# Side-chain swaps in a minibinder against ribosomal RNA large subunit methyltransferase H

The surface covered by the binder consists mainly of one helix and its flanking loops, where exposed hydrophobic side chains lie among polar and charged ones. It belongs to ribosomal RNA large subunit methyltransferase H from a Bacteroidia bacterium, and the sequence used may be a single domain. A 93-residue minibinder meets it through its second and third helices. All structures and binding effects here are computed, not measured, and may be mistaken.

Target sequence: MKVELLVIGKVKQGFVNEGIAEYEKRIKHFVKFKINRLPSPKIKSKDEIQIVNAESLKLLSQIDKQDNLILLEIGGKSYNTLQFSKFIDKNINGFGGKTIFLIGGAYGVSDELKKRANHKISMSEFTFTHDMAQLILLEQLYRGYTVLNKIPYHH

Starting binder: GKAEADAKLLAELNAQAEVIKARLKALVDRVLGKLPNDPEVVRQILNLKDRVEMALAMYEKAPLSDKPNVIIVLNETLDENTVKYSKIIAEKQ

Folding the sequences together gives this model.
Amino acid sequence: MKVELLVIGKVKQGFVNEGIAEYEKRIKHFVKFKINRLPSPKIKSKDEIQIVNAESLKLLSQIDKQDNLILLEIGGKSYNTLQFSKFIDKNINGFGGKTIFLIGGAYGVSDELKKRANHKISMSEFTFTHDMAQLILLEQLYRGYTVLNKIPYHH
Amino acid sequence: GKAEADAKLLAELNAQAEVIKARLKALVDRVLGKLPNDPEVVRQILNLKDRVEMALAMYEKAPLSDKPNVIIVLNETLDENTVKYSKIIAEKQ
């Protein structure tokens, strides 16, 4: 069983990078985990469709047909901590294969990626920066695992 | 004029697409040759092959104005996956 965060582009803020590294380390105590970070496409288009299609090709090249793809998007299902812990148990632990959390780029994701997603979840009605969304996701993933394993962290 | 310049650009881009096809074949052949009995890796490299071949088909149908960006992304995808699979081969051998 493997869990992966799949993202495109660099984290620009140093304190966010430090936070990501901390929660990555903590998550690895519960599950085989890695961050797969792809460089942004170096295309010269301002056309959102061309940008999204370019990003989508890179992202889809990393997703096998049998992978469990969880897309983070504003319109996805919302969970509180206990609900998210149950989601992890049922849809990640219960799946047994590789699970990929995907955070899209600035213009979202292609229709193909949306159709490919096995689950669509939302962390908040608030908008987060791409960098902060990664950090917040990792903290929430860790928190969910602590609840499942009855480790004191969530109160 | 414009028609002559477009024909030259298209020829250059088509040559680059042929190089991409050769790069894909070399990568796929290398991975399958080094790790033929690893079902996870075999599935992954065949998924990459399918994705790049689909993008090459899209390249063929794309208007000339879009073709340069498709070539850029295909090369970047191959660069990134060549690094990825080189690491996987090193780890498993």
């Amino acid at each position: 069983m493997k869990v992966e965060l799949l993202v495109i582009g660099k984290v620009k803020q140093g304190f966010v990078n430090e936070g990501i590294a901390e929660y990555e380390k903590r998550i690895k105590h519960f599950v085989k985990f890695k961050i797969n970070r792809l460089p942004s496409p170096k295309i010269k288009s301002k056309d959102e469709i061309q940008i999204v299609n370019a990003e989508s090709l890179k992202l889809l090249s990393q997703i096998d047909k049998q992978d469990n793809l969880i897309l983070l998007e504003i319109g996805g299902k919302s969970y509180n901590t206990l609900q998210f812990s149950k989601f992890i148990d049922k849809n990640i632990n219960g799946f047994g294969g590789k699970t990929i959390f995907l955070i899209g780029g600035a213009y979202g994701v292609s229709d193909e990626l949306k159709k490919r997603a096995n689950h669509k979840i939302s962390m908040s009605e608030f908008t987060f920066t791409h960098d902060m969304a990664q950090l917040i996701l990792l903290e929430q993933l860790y928190r969910g695992y602590t609840v499942l394993n009855k480790i004191p962290y969530h109160h | 004029g414009k028609a002559e310049a477009d024909a030259k650009l298209l020829a250059e881009l088509n040559a680059q697409a042929e190089v991409i096809k050769a790069r894909l074949k070399a990568l796929v052949d290398r991975v399958l040759g080094k790790l033929p009995n690893d079902p996870e890796v075999v599935r992954q490299i065949l998924n990459l092959k399918d994705r790049v071949e689909m993008a090459l088909a899209m390249y063929e149908k794309a208007p000339l104005s879009d073709k340069p960006n498709v070539i850029i992304v295909l090369n970047e995808t191959l660069d990134e996956n060549t690094v990825k699979y080189s690491k996987i081969i090193a780890e498993k051998q």

Every swap is made in the binder. Each design is built on, and compared with, the baseline, meaning the leading sequence at that point.

## 1. L74Y

L74Y is strongly disfavored by the calculation. In the baseline, L74 on helix 3 rests against the target's L57, whereas the tyrosine design cannot be placed reliably on the target. A rigid ring with a polar tip may not fit the space leucine occupies.

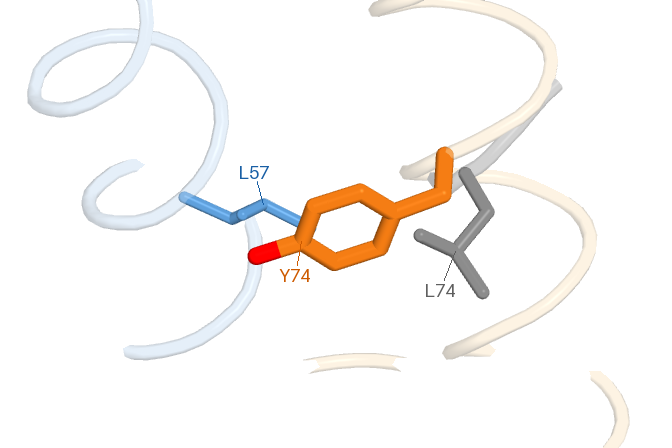
L74Y beside target L57, with the variant laid onto the earlier pose, the old side chain gray, the new one orange and the target blue. The close-ups each come from a single predicted structure, whose polar contacts are dashed; only those that persist from model to model count as bonds in the text.

## 2. E76G

With E76G, the binder underperforms severely in silico. E76 on helix 3 forms a salt bridge with target K58, hydrogen-bonds to the backbone of K42 and lies against P41. Glycine offers no side chain for these interactions and tends to loosen helices, which may explain why no dependable complex emerges.

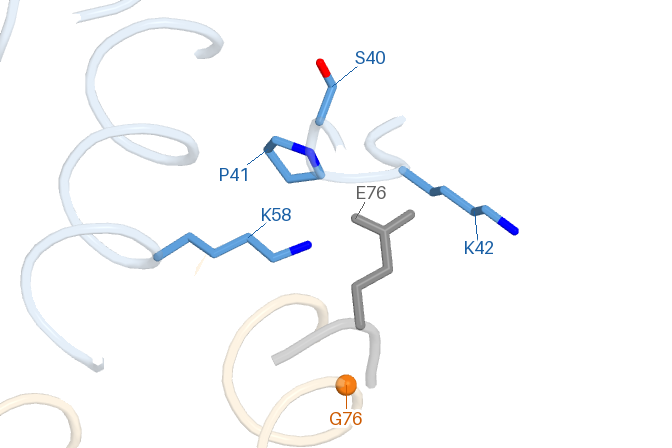
E76G with target residues S40, P41, K42 and K58.

## 3. K87E

The calculation favors K87E, and it enters the baseline. Neither lysine nor glutamate at this helix 3 position keeps a steady contact with the target. The charge reversal could act at a distance or within the binder, but the contacts do not explain the gain.

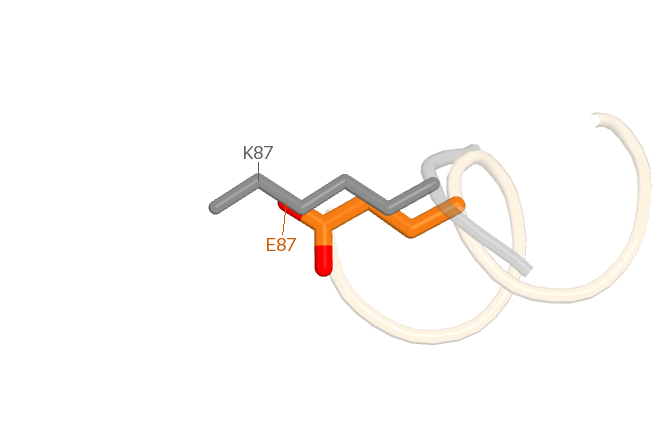
K87E, with no target residue near enough to be drawn.

## 4. V73I

V73I underperforms in silico by a wide margin. V73 on helix 3 nestles against target A54 and L57, and with isoleucine the binding arrangement becomes uncertain. That one extra carbon matters so much suggests a site with almost no spare room.

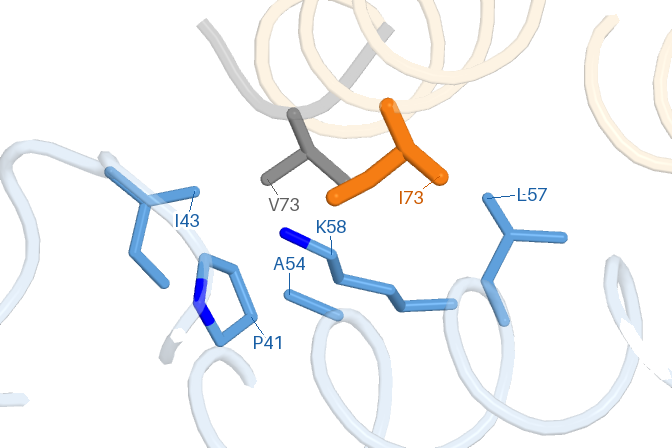
V73I among target residues P41, I43, A54, L57 and K58.

## 5. N69L

The calculation heavily disfavors N69L. N69 on helix 3 touches target I43 and hydrogen-bonds to Q50 and the backbone of K44. Leucine is similar in size but cannot make those bonds, and the design has no trustworthy placement. The site appears to need a small polar group.

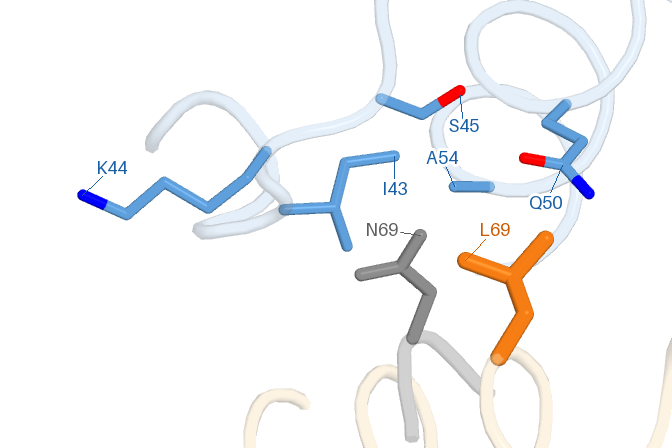
N69L near target residues I43, K44, S45 and Q50.

## 6. R43M

R43M underperforms the baseline in silico. R43 on helix 2 lies along target Q66 and hydrogen-bonds to it, while methionine only grazes that residue. Elsewhere, binder N69, E80 and N81 lose their respective contacts with the target's K44 backbone, K58 and S61. Removing the polar link may loosen the wider interface.

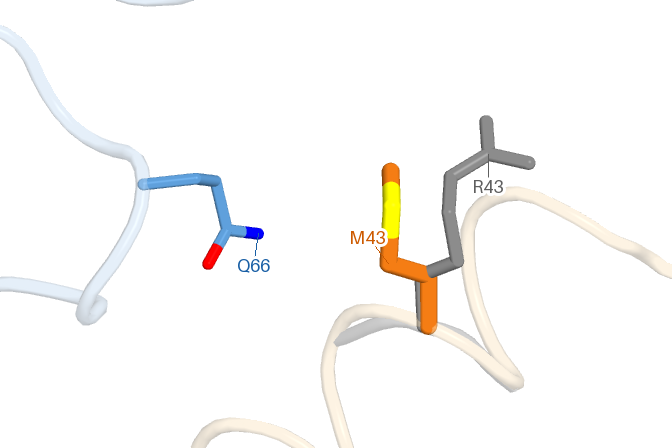
R43M beside target Q66, with the old binder laid onto the new pose.

## 7. E80Q

For E80Q, the outcome is a steep underperformance in silico. E80 on helix 3 contacts target P39 and forms a salt bridge with K58. Glutamine merely brushes these residues and L38, and binder E76 also stops resting against K58. Since the shape is nearly unchanged, the missing charge is the likely cause.

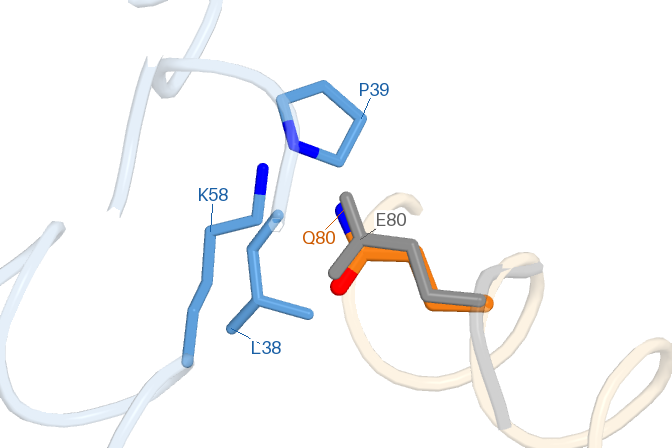
E80Q with target residues L38, P39 and K58.

## 8. E76Q

E76Q is disfavored by the calculation. Glutamine keeps the hydrogen bond to the target's K42 backbone and stays against K58, but the salt bridge becomes an ordinary hydrogen bond. Binder N47 gains a bond to the backbone of target L60, while binder N81 loses its bond to S61. The milder penalty than with glycine suggests that both reach and charge contribute here.

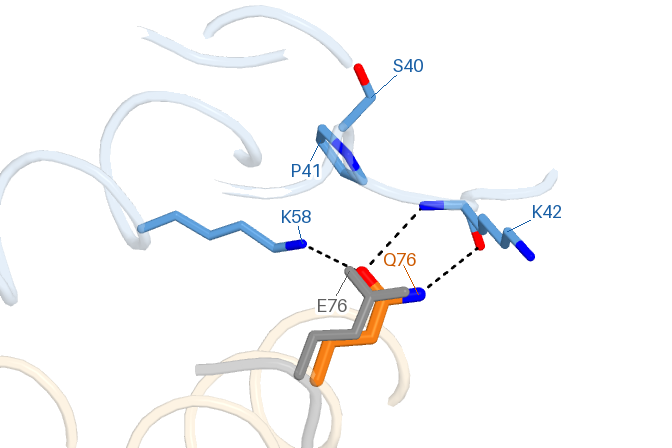
E76Q with target residues S40, P41, K42 and K58.

## 9. V73W

V73W is sharply disfavored by the calculation. Valine's fit against target A54 and L57 gives way to a complex that cannot be modelled with confidence. Tryptophan is far larger than isoleucine, and both results point to a tight size limit.

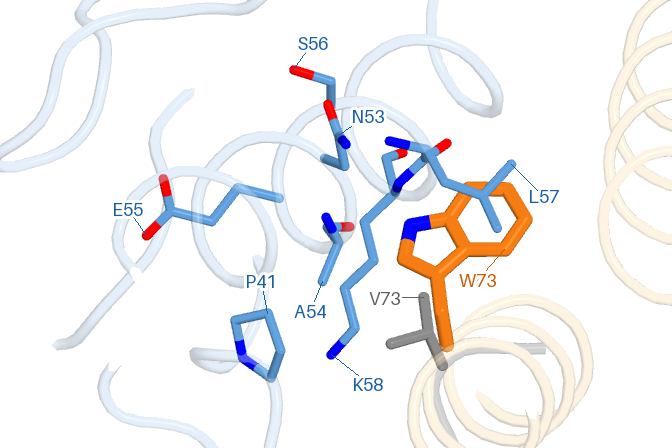
V73W laid onto the earlier pose, near target residues P41, N53, A54, L57 and K58.

## 10. V70Y

V70Y greatly outperforms the baseline in silico and is carried forward. V70 on helix 3 has no lasting contact with the target, but tyrosine reaches N53 and L57, plausibly covering surface that valine leaves open.

The binder also shifts. Its N47 gains a hydrogen bond to target D64, and its R51 trades contact with L60 for a bond to the backbone of S61. Binder R43 leaves target Q66 and approaches the like-charged K2. The gain may therefore reflect the new placement as well as the ring itself.

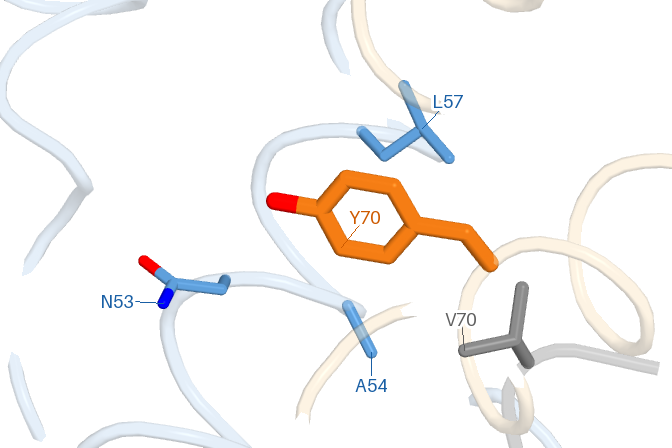
V70Y with target residues N53, A54 and L57.

## 11. D66L

In silico, D66L underperforms markedly. D66 on helix 3 now sits against target N53 and hydrogen-bonds to it, whereas leucine touches Q50 and N53 without that bond. Binder S65 and N69 gain bonds to target Q50, but binder M54 and A55 lose hold of target L60 and L57. The new polar contacts apparently fail to offset these losses.

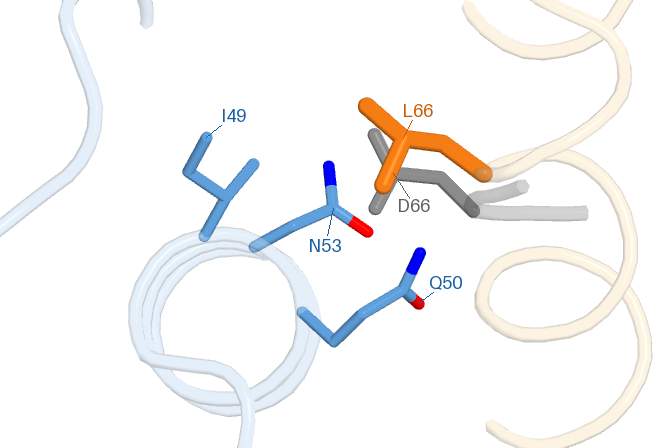
D66L near target residues I49, Q50 and N53.

## 12. A55M+N81E

The pair A55M+N81E is favored by the calculation, and both swaps join the baseline. On helix 2, A55 touches target L57, and the longer, flexible methionine extends this contact to S61, although binder R51 no longer rests against S61. On helix 3, N81 by now has no steady partner, and glutamate only skims target Q62. Fuller packing is a plausible explanation, but neither swap is tested alone, so neither can be credited.

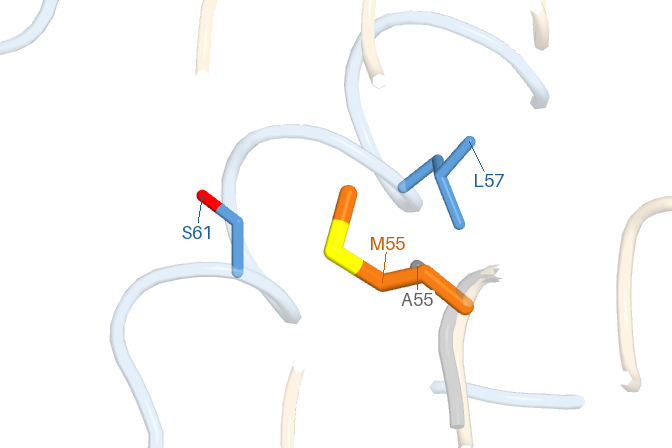
A55M beside target residues L57 and S61.

## 13. D66E

The calculation disfavors D66E. Glutamate preserves aspartate's charge and its hydrogen bond to target N53, and also reaches Q50. However, binder Y70 loses contact with N53, and binder N69 exchanges its bond to target S45 for one to Q50. As with leucine, a bulkier side chain here seems to disturb other contacts, and keeping the polar bond may soften the penalty.

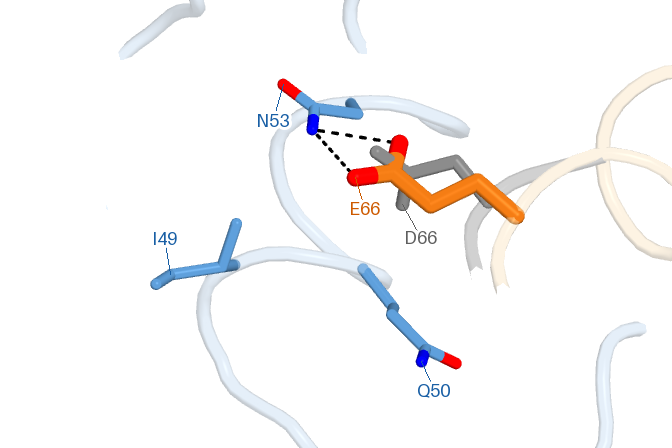
D66E near target residues I49, Q50 and N53.

## 14. M55Y+N69Y

Together, M55Y+N69Y underperform badly in silico. In the baseline, M55 lies across target L57 and S61, while N69 touches target I43 and hydrogen-bonds to S45. With both tyrosines, no reliable binding mode is found. Either ring could crowd the interface, and their effects cannot be separated.

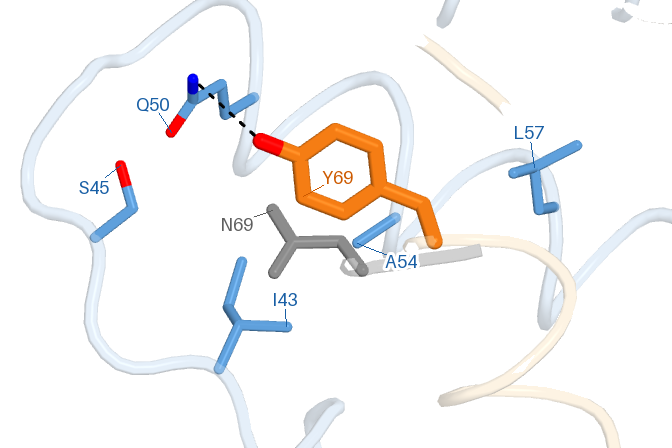
N69Y among target residues I43, S45, Q50, A54 and L57.

## 15. R51D

R51D is disfavored by the calculation to a large degree. R51 on helix 2 stretches along target Q62, I63 and D64, forming a salt bridge with D64 and a hydrogen bond to the backbone of S61. With aspartate, the binder's position is unresolved. The short side chain probably cannot span this loop, and its charge would repel D64.

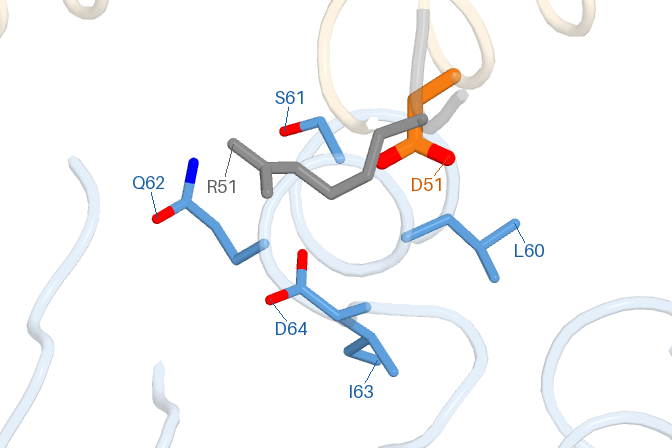
R51D with target residues L60, S61, Q62, I63 and D64.

## The resulting design

The best design overall is design 12, which carries A55M+V70Y+N81E+K87E. It far outperforms the starting binder in silico, and its interface is predicted with confidence.

Final binder: GKAEADAKLLAELNAQAEVIKARLKALVDRVLGKLPNDPEVVRQILNLKDRVEMMLAMYEKAPLSDKPNYIIVLNETLDEETVKYSEIIAEKQ

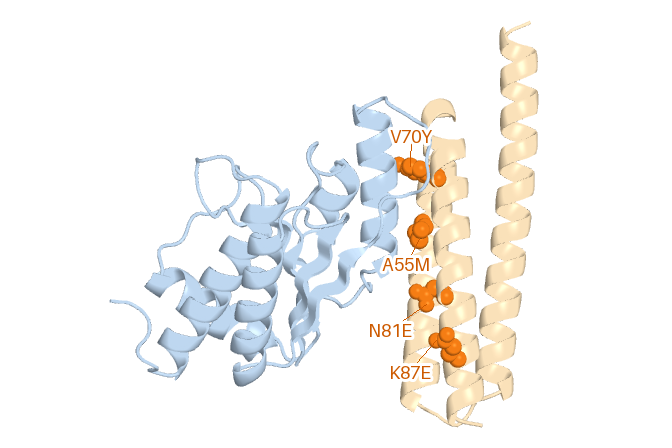
The whole final complex, with the target pale blue, the binder pale orange and the side chains that differ from the start as orange spheres.

## What the target asks of a binder

The predictions favor a hydrophobic center over target A54, L57 and L60, supplied by binder M54, M55, M58, Y70 and V73, with I72 against target I43. Size preferences are local. Position 70 benefits from tyrosine, whereas position 73 prefers valine to either larger residue tried, and position 74 prefers leucine to tyrosine.

Around this center, the predictions favor matched charges and short polar side chains. Binder R51 pairs with target D64, and binder E76 with target K58. Binder D66 and N69 hydrogen-bond to target N53 and S45, respectively. Glutamate at 80 and arginine at 43 are also preferred, though both are tested only before the binder shifts and neither is among the final contacts. Glutamate at 87 helps without an evident partner.

The calculations argue against enlarging positions 66 and 73, placing leucine at 66 or 69, neutralizing the acids at 76 and 80, and putting aspartate at 51, opposite the target's own aspartate.